Antibody substitutions at the binding site of a DUF2007 domain-containing protein

The target was a DUF2007 domain-containing protein from a candidate division KSB1 bacterium, possibly a single domain of the full protein.

Target sequence: MRQKQVVVGKFDNAFEAEIAKGHLAAAGIDASILKDDGGGMFPSLQQTAGVQLVVAETQEKEARAILQEKSILT

The binder was an antibody Fv with a heavy chain (HC) and a light chain (LC).

Starting design: VH: EVQLVESGGGLVQPGGSLRLSCAASGFTLSSYFMHWVRQAPGQGLEWVAYIFPLLGTTSYADSVKGRFTISADTSKNTAYLQMNSLRAEDTAVYYCARMPYDLGRIRAPIGFDYWGQGTLVTVSS VL: DIQMTQSPSSLSASVGDRVTITCRASQSISNLLAWYQQKPGKAPKLLIYSVSSLQSGVPSRFSGSRSGTDFTLTISSLQPEDFATYYCQQLDDDTERATFGQGTKVEIK

Computed backbone of the complex, before any changes:
Amino acid sequence: MRQKQVVVGKFDNAFEAEIAKGHLAAAGIDASILKDDGGGMFPSLQQTAGVQLVVAETQEKEARAILQEKSILT
Amino acid sequence: EVQLVESGGGLVQPGGSLRLSCAASGFTLSSYFMHWVRQAPGQGLEWVAYIFPLLGTTSYADSVKGRFTISADTSKNTAYLQMNSLRAEDTAVYYCARMPYDLGRIRAPIGFDYWGQGTLVTVSS
Amino acid sequence: DIQMTQSPSSLSASVGDRVTITCRASQSISNLLAWYQQKPGKAPKLLIYSVSSLQSGVPSRFSGSRSGTDFTLTISSLQPEDFATYYCQQLDDDTERATFGQGTKVEIK
């Protein structure tokens, strides 16, 4: 059964997304970076500006808390 | 004081191998992107590769992909460039450089703010 | 891959001149563009990052701007220490590779 993915961050470029992903990985959270490639694995979000960082829905709260604590999200 | 010191350059025959080192001091390697950039005699700058030690992610220029491997040993605060199957066109001064990022709202400098002095690699028979 | 084409390849100028160097990207890129100065026998020095942000310790006569795929470095009043070669460099957001322009040599007239 495939876990639902949710967006936890949007970034202006892939390098900023890598930074965020690195801090999540250090905390044991697996995240994926989604770039503007059209109807990929996350079609419900439609291609908007920026680079997106997604996690499993079950890890959304912890991921957002870490990114806020590190001042990666506003 | 931030410093980057490259070493391991020298004369090598075509088809040979060499390992370059980039010893960092004054900052923690795992908190930066680390790059290799080369410059052939009398020529411009050519980007070679990067590593982001926090994730272990890497990227390579097409001209070196499959022959060069970038790595980092965070316990030694040192980045490496393993160069295999060397060719005459790999002759260059090799620089390591760091690329900072800032935590928080990202306006981090996305440029190579500190460079080493360079190490010369000459590939010649 | 994205190519960065610098123009001119070289120029001659006098102290006090306004100098403009342009890099054109082969396709649309992000604002991850930097400018470097290099003097013979030395490592490059970062001048400008993120198109227009001035690196610490760099004189305010240096500035950067963008119009579409054209990126410009301007030296408002050339000084004797500014005779050097200048490079633009972009970070490709898709491939996560970097590309330098071929360089612009600024020489004394």

The site centred on a target helix bearing F15, E16, E18, I19, G22 and H23, together with nearby N13, K35 and residues near the C-terminus. Numbering is sequential along each chain, and residues without an HC or LC prefix belong to the target. All structures and binding effects were computed, and only experiments could confirm them.

Round 1 combined HC F52L, HC I106P and LC E96G and ranked far worse than the starting design. HC F52 had packed against E18 and I19, and HC I106 against E16, while LC E96 had touched A14 and F15 and formed a salt bridge with K35. The variant could not be placed reliably. Removing an aromatic ring and a charged side chain while constraining CDR-H3 offered several possible causes.

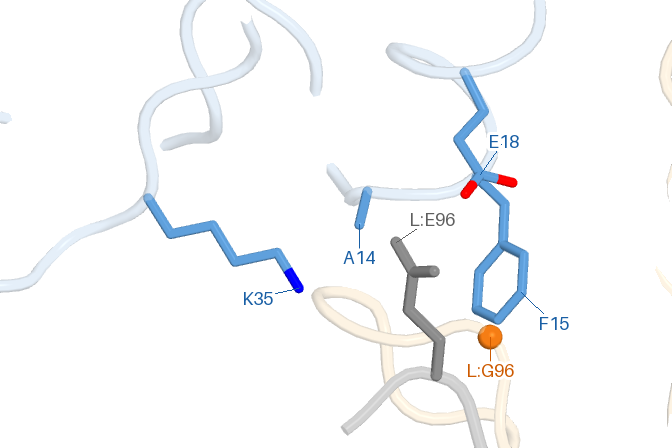
LC E96G overlaid on the earlier pose near A14, F15, E18 and K35, with the old side chain gray, the new one orange and target residues blue. Only one of the repeated predictions is pictured each time, with dashes for its possible hydrogen bonds; the text goes by what most predictions agree on, which may be fewer bonds.

In round 2, HC D102N and HC G111A scored below the starting design. Neither original CDR-H3 residue had held a steady target contact, and the variant's pose was uncertain. Contacts did not explain the loss, although replacing glycine may have restricted the loop backbone.

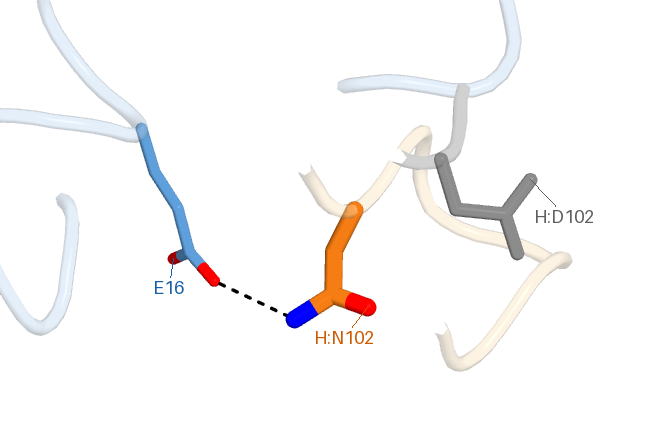
HC D102N with target E16.

HC F33V, HC G104L and LC D94T brought a large predicted loss in round 3, with no dependable pose. HC F33 had covered F15, E18 and I19, a span that valine would struggle to fill. HC G104 and LC D94 had made backbone hydrogen bonds to S71 and K35, respectively, which the new side chains may have disturbed.

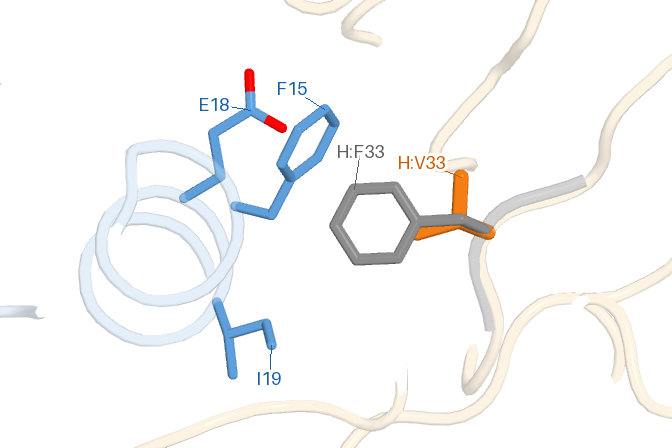
HC F33V overlaid on the earlier pose beside F15, E18 and I19.

Round 4 paired HC D102N with HC A108S and ranked better, becoming the best design so far. HC N102 still had no steady contact, HC S108 only grazed E16, and HC Y50 lost its hydrogen bond to E18, so contacts offered little explanation. Removing a negative charge near an acidic surface may have helped, although the same substitution had been part of the loss in round 2.

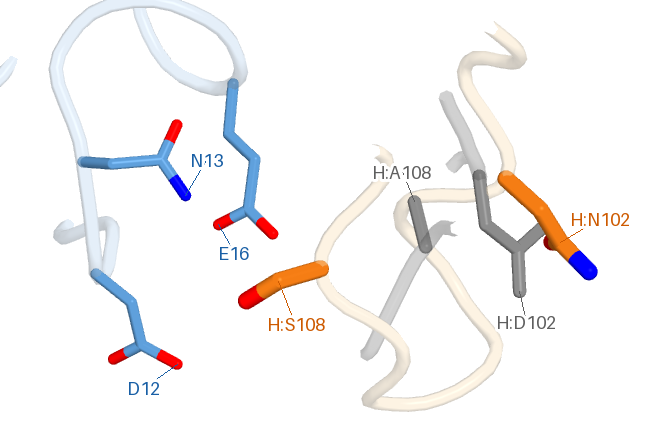
HC A108S and HC D102N near D12, N13 and E16, with the old binder overlaid on the new pose.

Round 5 introduced HC L54V and HC I110L, which scored level with the best design so far and were not kept. The shorter HC V54 held G22 but no longer reached H23. HC L110 gained packing against F15, and hydrogen bonds appeared from HC Y50 to E18 and HC S108 to E16. These additions brought no net benefit.

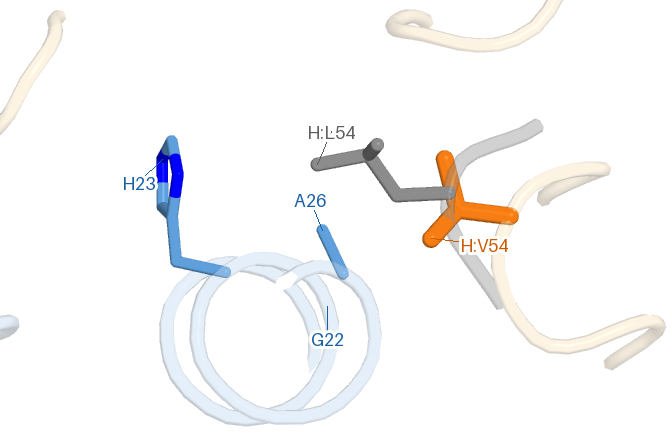
HC L54V beside G22, H23 and A26.

With HC L55Y, HC L103N and LC E96Y, round 6 ranked far worse. HC L55 had lain against E18, K21 and G22, HC L103 against E16, I19 and I72, and LC E96 against F15. No reliable pose emerged. The tyrosines may have crowded the helix, while asparagine offered less nonpolar surface than leucine.

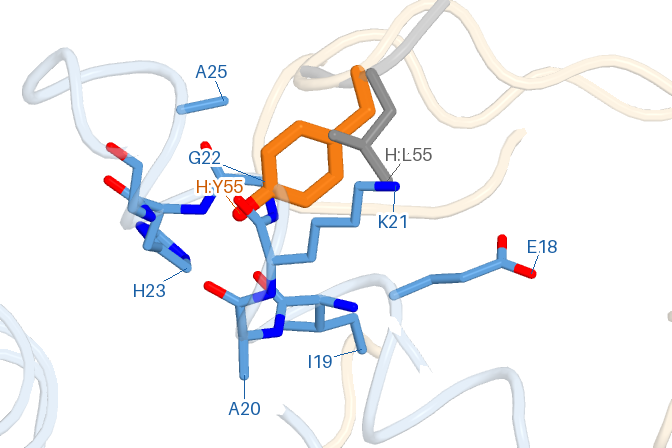
HC L55Y overlaid on the earlier pose along the helix from E18 to A25.

The round 7 substitutions, HC F52K, HC M99L and HC I110L, scored far below the best design so far and left the pose unresolved. Lysine put a charge where HC F52 had packed on E18 and I19, and branched leucine replaced the flexible HC M99 against F15. HC I110L, at a position without steady contact, had been tolerated in round 5, making the other two the likelier causes.

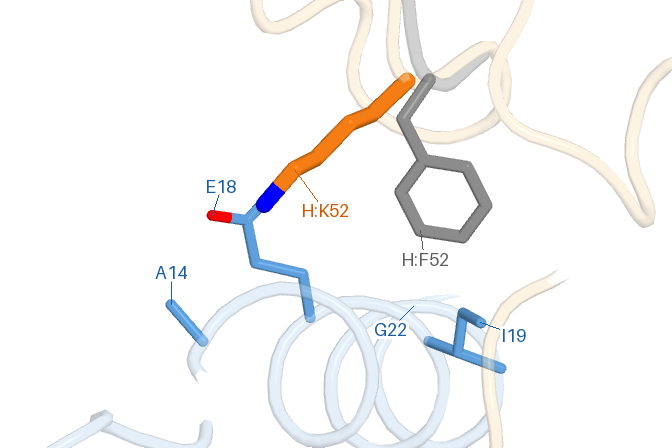
HC F52K overlaid on the earlier pose near A14, E18, I19 and G22.

A large predicted loss followed HC F52L and HC L54V in round 8. These residues had covered E18, I19, G22 and H23 between them, and the variant had no trustworthy placement. Since HC L54V had been tolerated in round 5, suspicion fell on HC F52L. Leucine probably could not reproduce the ring's broad contact with the helix.

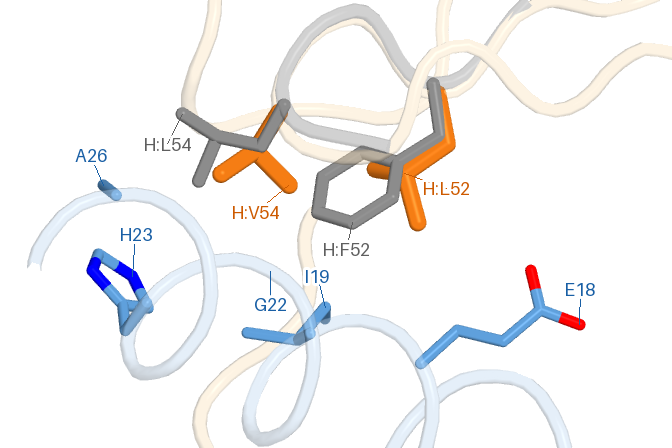
HC F52L and HC L54V overlaid on the earlier pose beside E18, I19, G22 and H23.

Round 9 tested HC L55E, HC L103K and HC G104S and ranked worse. HC E55 formed a salt bridge with K21 but gave up packing on E18. HC K103 lost the leucine's contacts with E16, I19 and I72, and HC S104 only brushed S71, where glycine had made a backbone hydrogen bond. The salt bridge and some new packing elsewhere apparently did not compensate.

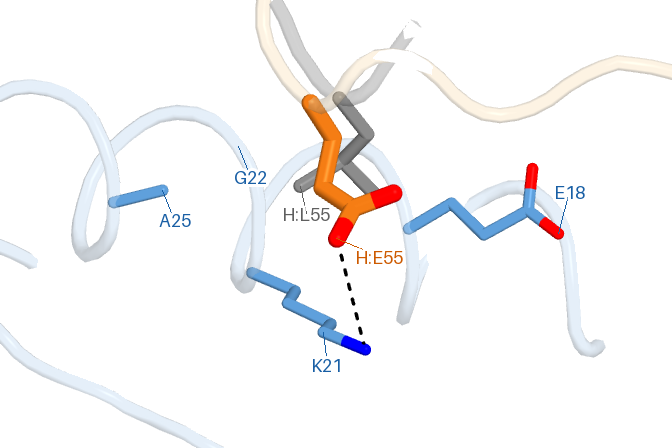
HC L55E with E18, K21, G22 and A25.

In round 10, HC Y50W and LC D93L scored far below the best design so far, and the binder's position was uncertain. HC Y50 had packed on F15, where tryptophan may have been too bulky. LC D93 had touched N13 and hydrogen-bonded to the A14 backbone, which a leucine side chain cannot do.

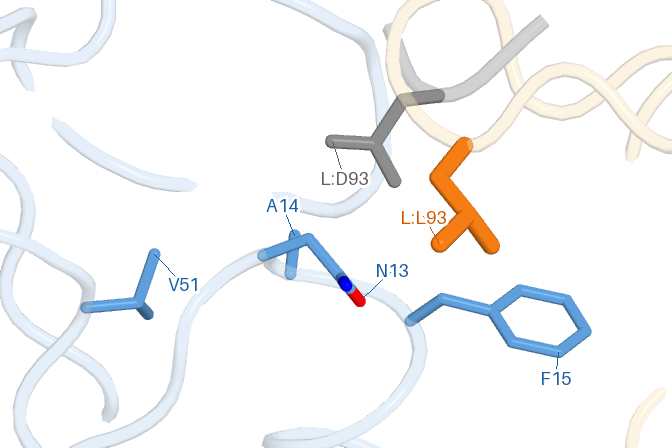
LC D93L near N13, A14, F15 and V51.

HC Y101G, HC S108P and LC D93S gave a predicted gain in round 11, and all were carried forward. HC G101 largely surrendered the tyrosine's contact with I19, while HC P108 packed against both I19 and E16. LC S93 preserved the hydrogen bonds to A14 and K35, and HC Y50 regained its bond to E18. Glycine and proline may together have reshaped CDR-H3 favorably, but no substitution was tested alone.

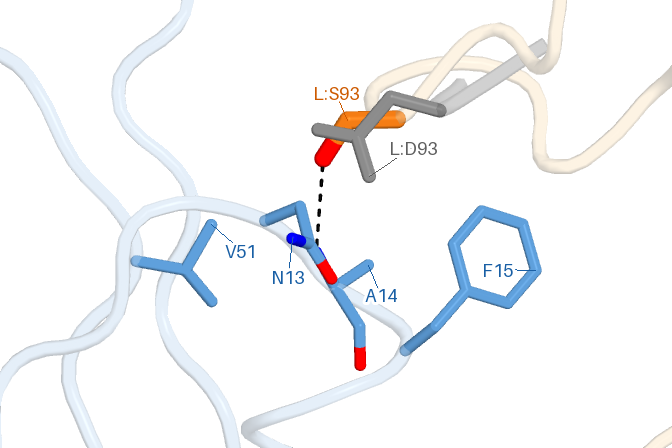
LC D93S near N13, A14, F15 and V51.

Round 12 made HC L54V, HC L103Q and HC I110L and scored above the best design so far, replacing it. HC V54 kept G22, HC L110 lightly touched N13, F15, E16 and I19, and HC Q103 gave up packing on I19, H23 and I72. Meanwhile, HC N102 gained contact with H23 and HC R107 with E16, which HC P108 released, suggesting that the loop had resettled. The other two substitutions had been neutral in round 5, hinting at a role for HC L103Q, but that was on a different background.

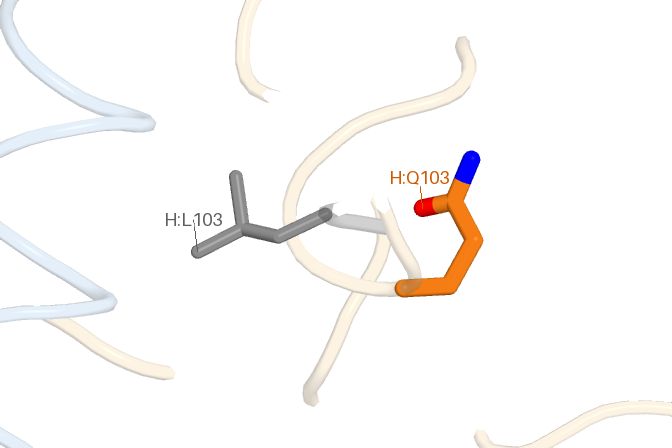
HC L103Q, with the old binder overlaid on the new pose and no target residue close enough to draw.

Round 13, with HC F33Y, HC N102P and LC D92R, ranked far worse and yielded no reliable pose. Tyrosine added a hydroxyl where HC F33 had packed on F15, E18 and I19. Proline removed the side chain with which HC N102 had hydrogen-bonded to H23, and arginine reversed a charge at the edge of F15. Any of these could have contributed.

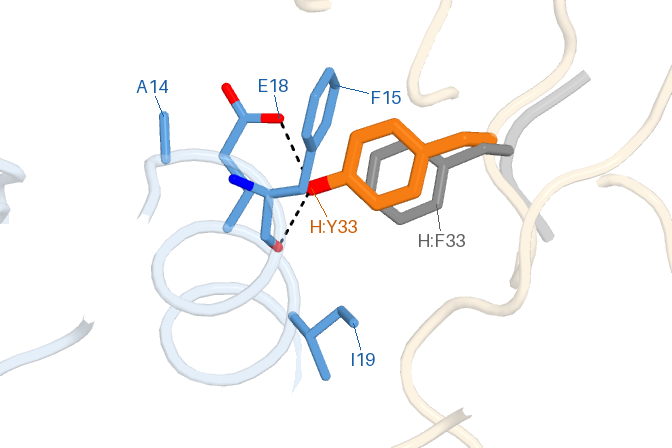
HC F33Y beside A14, F15, E18 and I19.

For HC F52M, HC I106Y and LC L91Y, round 14 returned a large predicted loss. HC M52 made only glancing contact with E18, I19 and G22. HC I106 had nestled among F11, E16, A20 and K70, with a backbone hydrogen bond to K70, whereas tyrosine made no steady contact and may have been too large. LC Y91 still packed on F15, so the HC changes were the more evident problems.

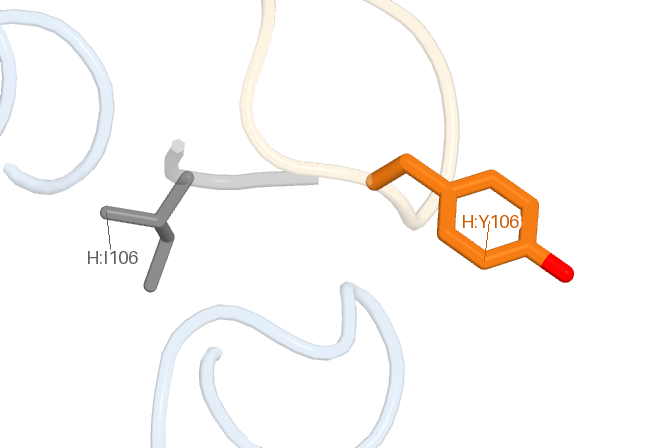
HC I106Y, with the old binder overlaid on the new pose and no target residue close enough to draw.

HC G101Y and HC P109L scored below the best design so far in round 15. The restored tyrosine packed on I19 again, and neither residue at HC 109 made steady contact. HC P108 regained E16, but HC N102 lost its packing on H23 and HC R107 its packing on E16, reversing shifts seen in round 12.

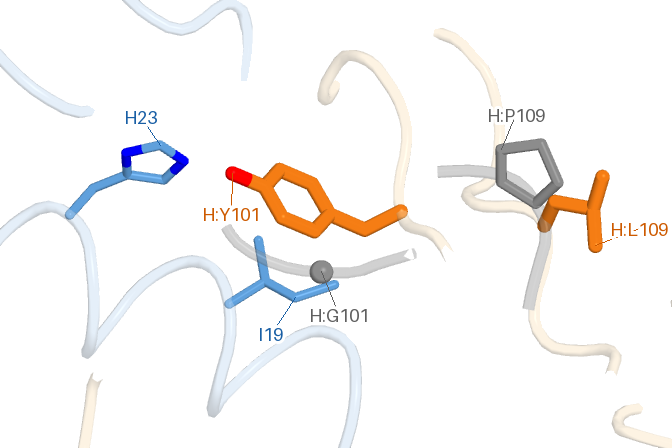
HC G101Y and HC P109L near I19 and H23.

Round 16 combined HC Y50K, HC P100I and LC L32R and ranked far worse. HC K50 made a salt bridge with E18 but lacked the tyrosine's packing on F15. LC R32 lost N13 and F15, HC I100 lost a light contact with I19, and packing on G22 and H23 receded elsewhere. Charge pairing seemed a poor exchange for nonpolar cover around F15.

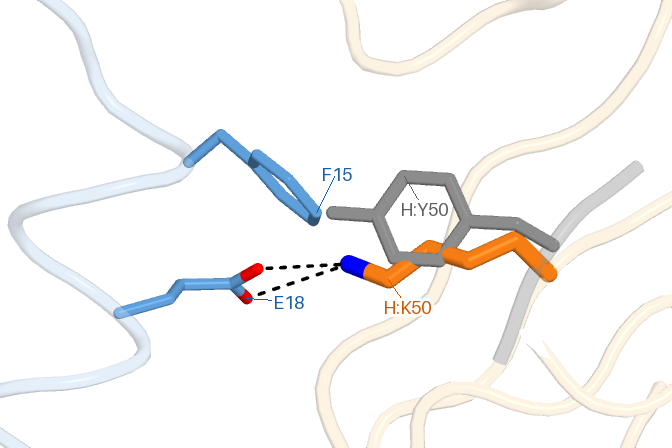
HC Y50K beside F15 and E18.

The prediction was essentially unchanged by HC N102S, LC S93D and LC E96K in round 17, and they were not kept. HC S102 still packed on G22 and H23, but hydrogen-bonded to the I19 backbone instead of H23. LC D93 kept the bonds that serine had made. LC K96 replaced the glutamate's likely repulsion from E18 with a salt bridge while losing the bridge to K35, so the effects may have cancelled.

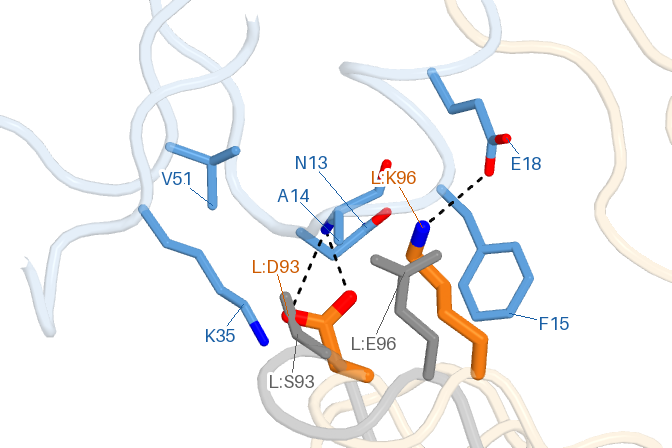
LC S93D and LC E96K among N13, A14, F15, E18, K35 and V51.

In round 18, HC G101Y and HC Q103L ranked worse. Tyrosine again packed on I19, but the restored leucine found no steady contact. As in round 15, packing of HC N102 on H23 and HC R107 on E16 disappeared. The repeated pattern suggested that tyrosine at HC 101 favored a less suitable loop arrangement, although it was never tested alone.

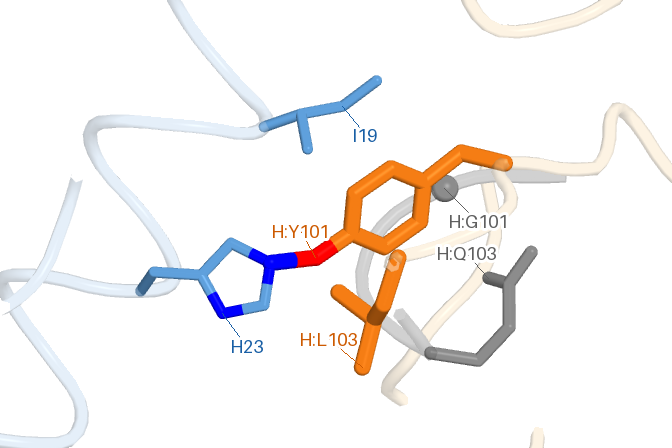
HC G101Y and HC Q103L near I19 and H23.

The round 12 design was the best overall, ranking far better than the start with a confidently predicted interface. It carried HC L54V, Y101G, D102N, L103Q, A108P and I110L, together with LC D93S.

Final design: VH: EVQLVESGGGLVQPGGSLRLSCAASGFTLSSYFMHWVRQAPGQGLEWVAYIFPVLGTTSYADSVKGRFTISADTSKNTAYLQMNSLRAEDTAVYYCARMPGNQGRIRPPLGFDYWGQGTLVTVSS VL: DIQMTQSPSSLSASVGDRVTITCRASQSISNLLAWYQQKPGKAPKLLIYSVSSLQSGVPSRFSGSRSGTDFTLTISSLQPEDFATYYCQQLDSDTERATFGQGTKVEIK

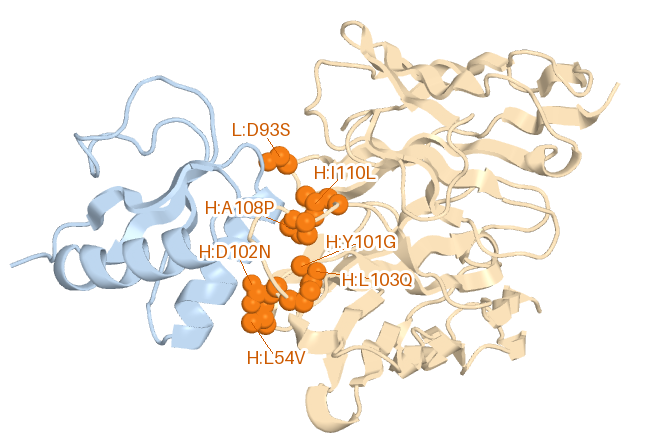
The final complex, with the target pale blue, the binder pale orange and side chains that differ from the start shown as orange spheres.

Overall, the predictions favored broad nonpolar cover of the target helix. HC F33 and HC F52 supplied aromatic rings against E18 and I19, and every variant replacing either ranked far worse, though always with other substitutions present. F15 was surrounded by HC F33, HC Y50, HC M99, LC L32 and LC L91. Aliphatic HC V54 and HC L55 suited the surface around G22.

In CDR-H3, the favored arrangement had glycine at HC 101 and 104, a small hydrogen-bonding residue at HC 102 beside H23, and proline at HC 108 against I19. HC I106 fitted among F11, E16, A20 and K70, and HC R107 formed salt bridges with D12 and E16. In CDR-L3, serine or aspartate at LC 93 could bond to the A14 backbone, and LC 96 accommodated a long side chain of either charge between E18 and K35. The predictions argued against shrinking the central aromatics, adding bulk at HC 101 or 106, and trading established packing for a salt bridge.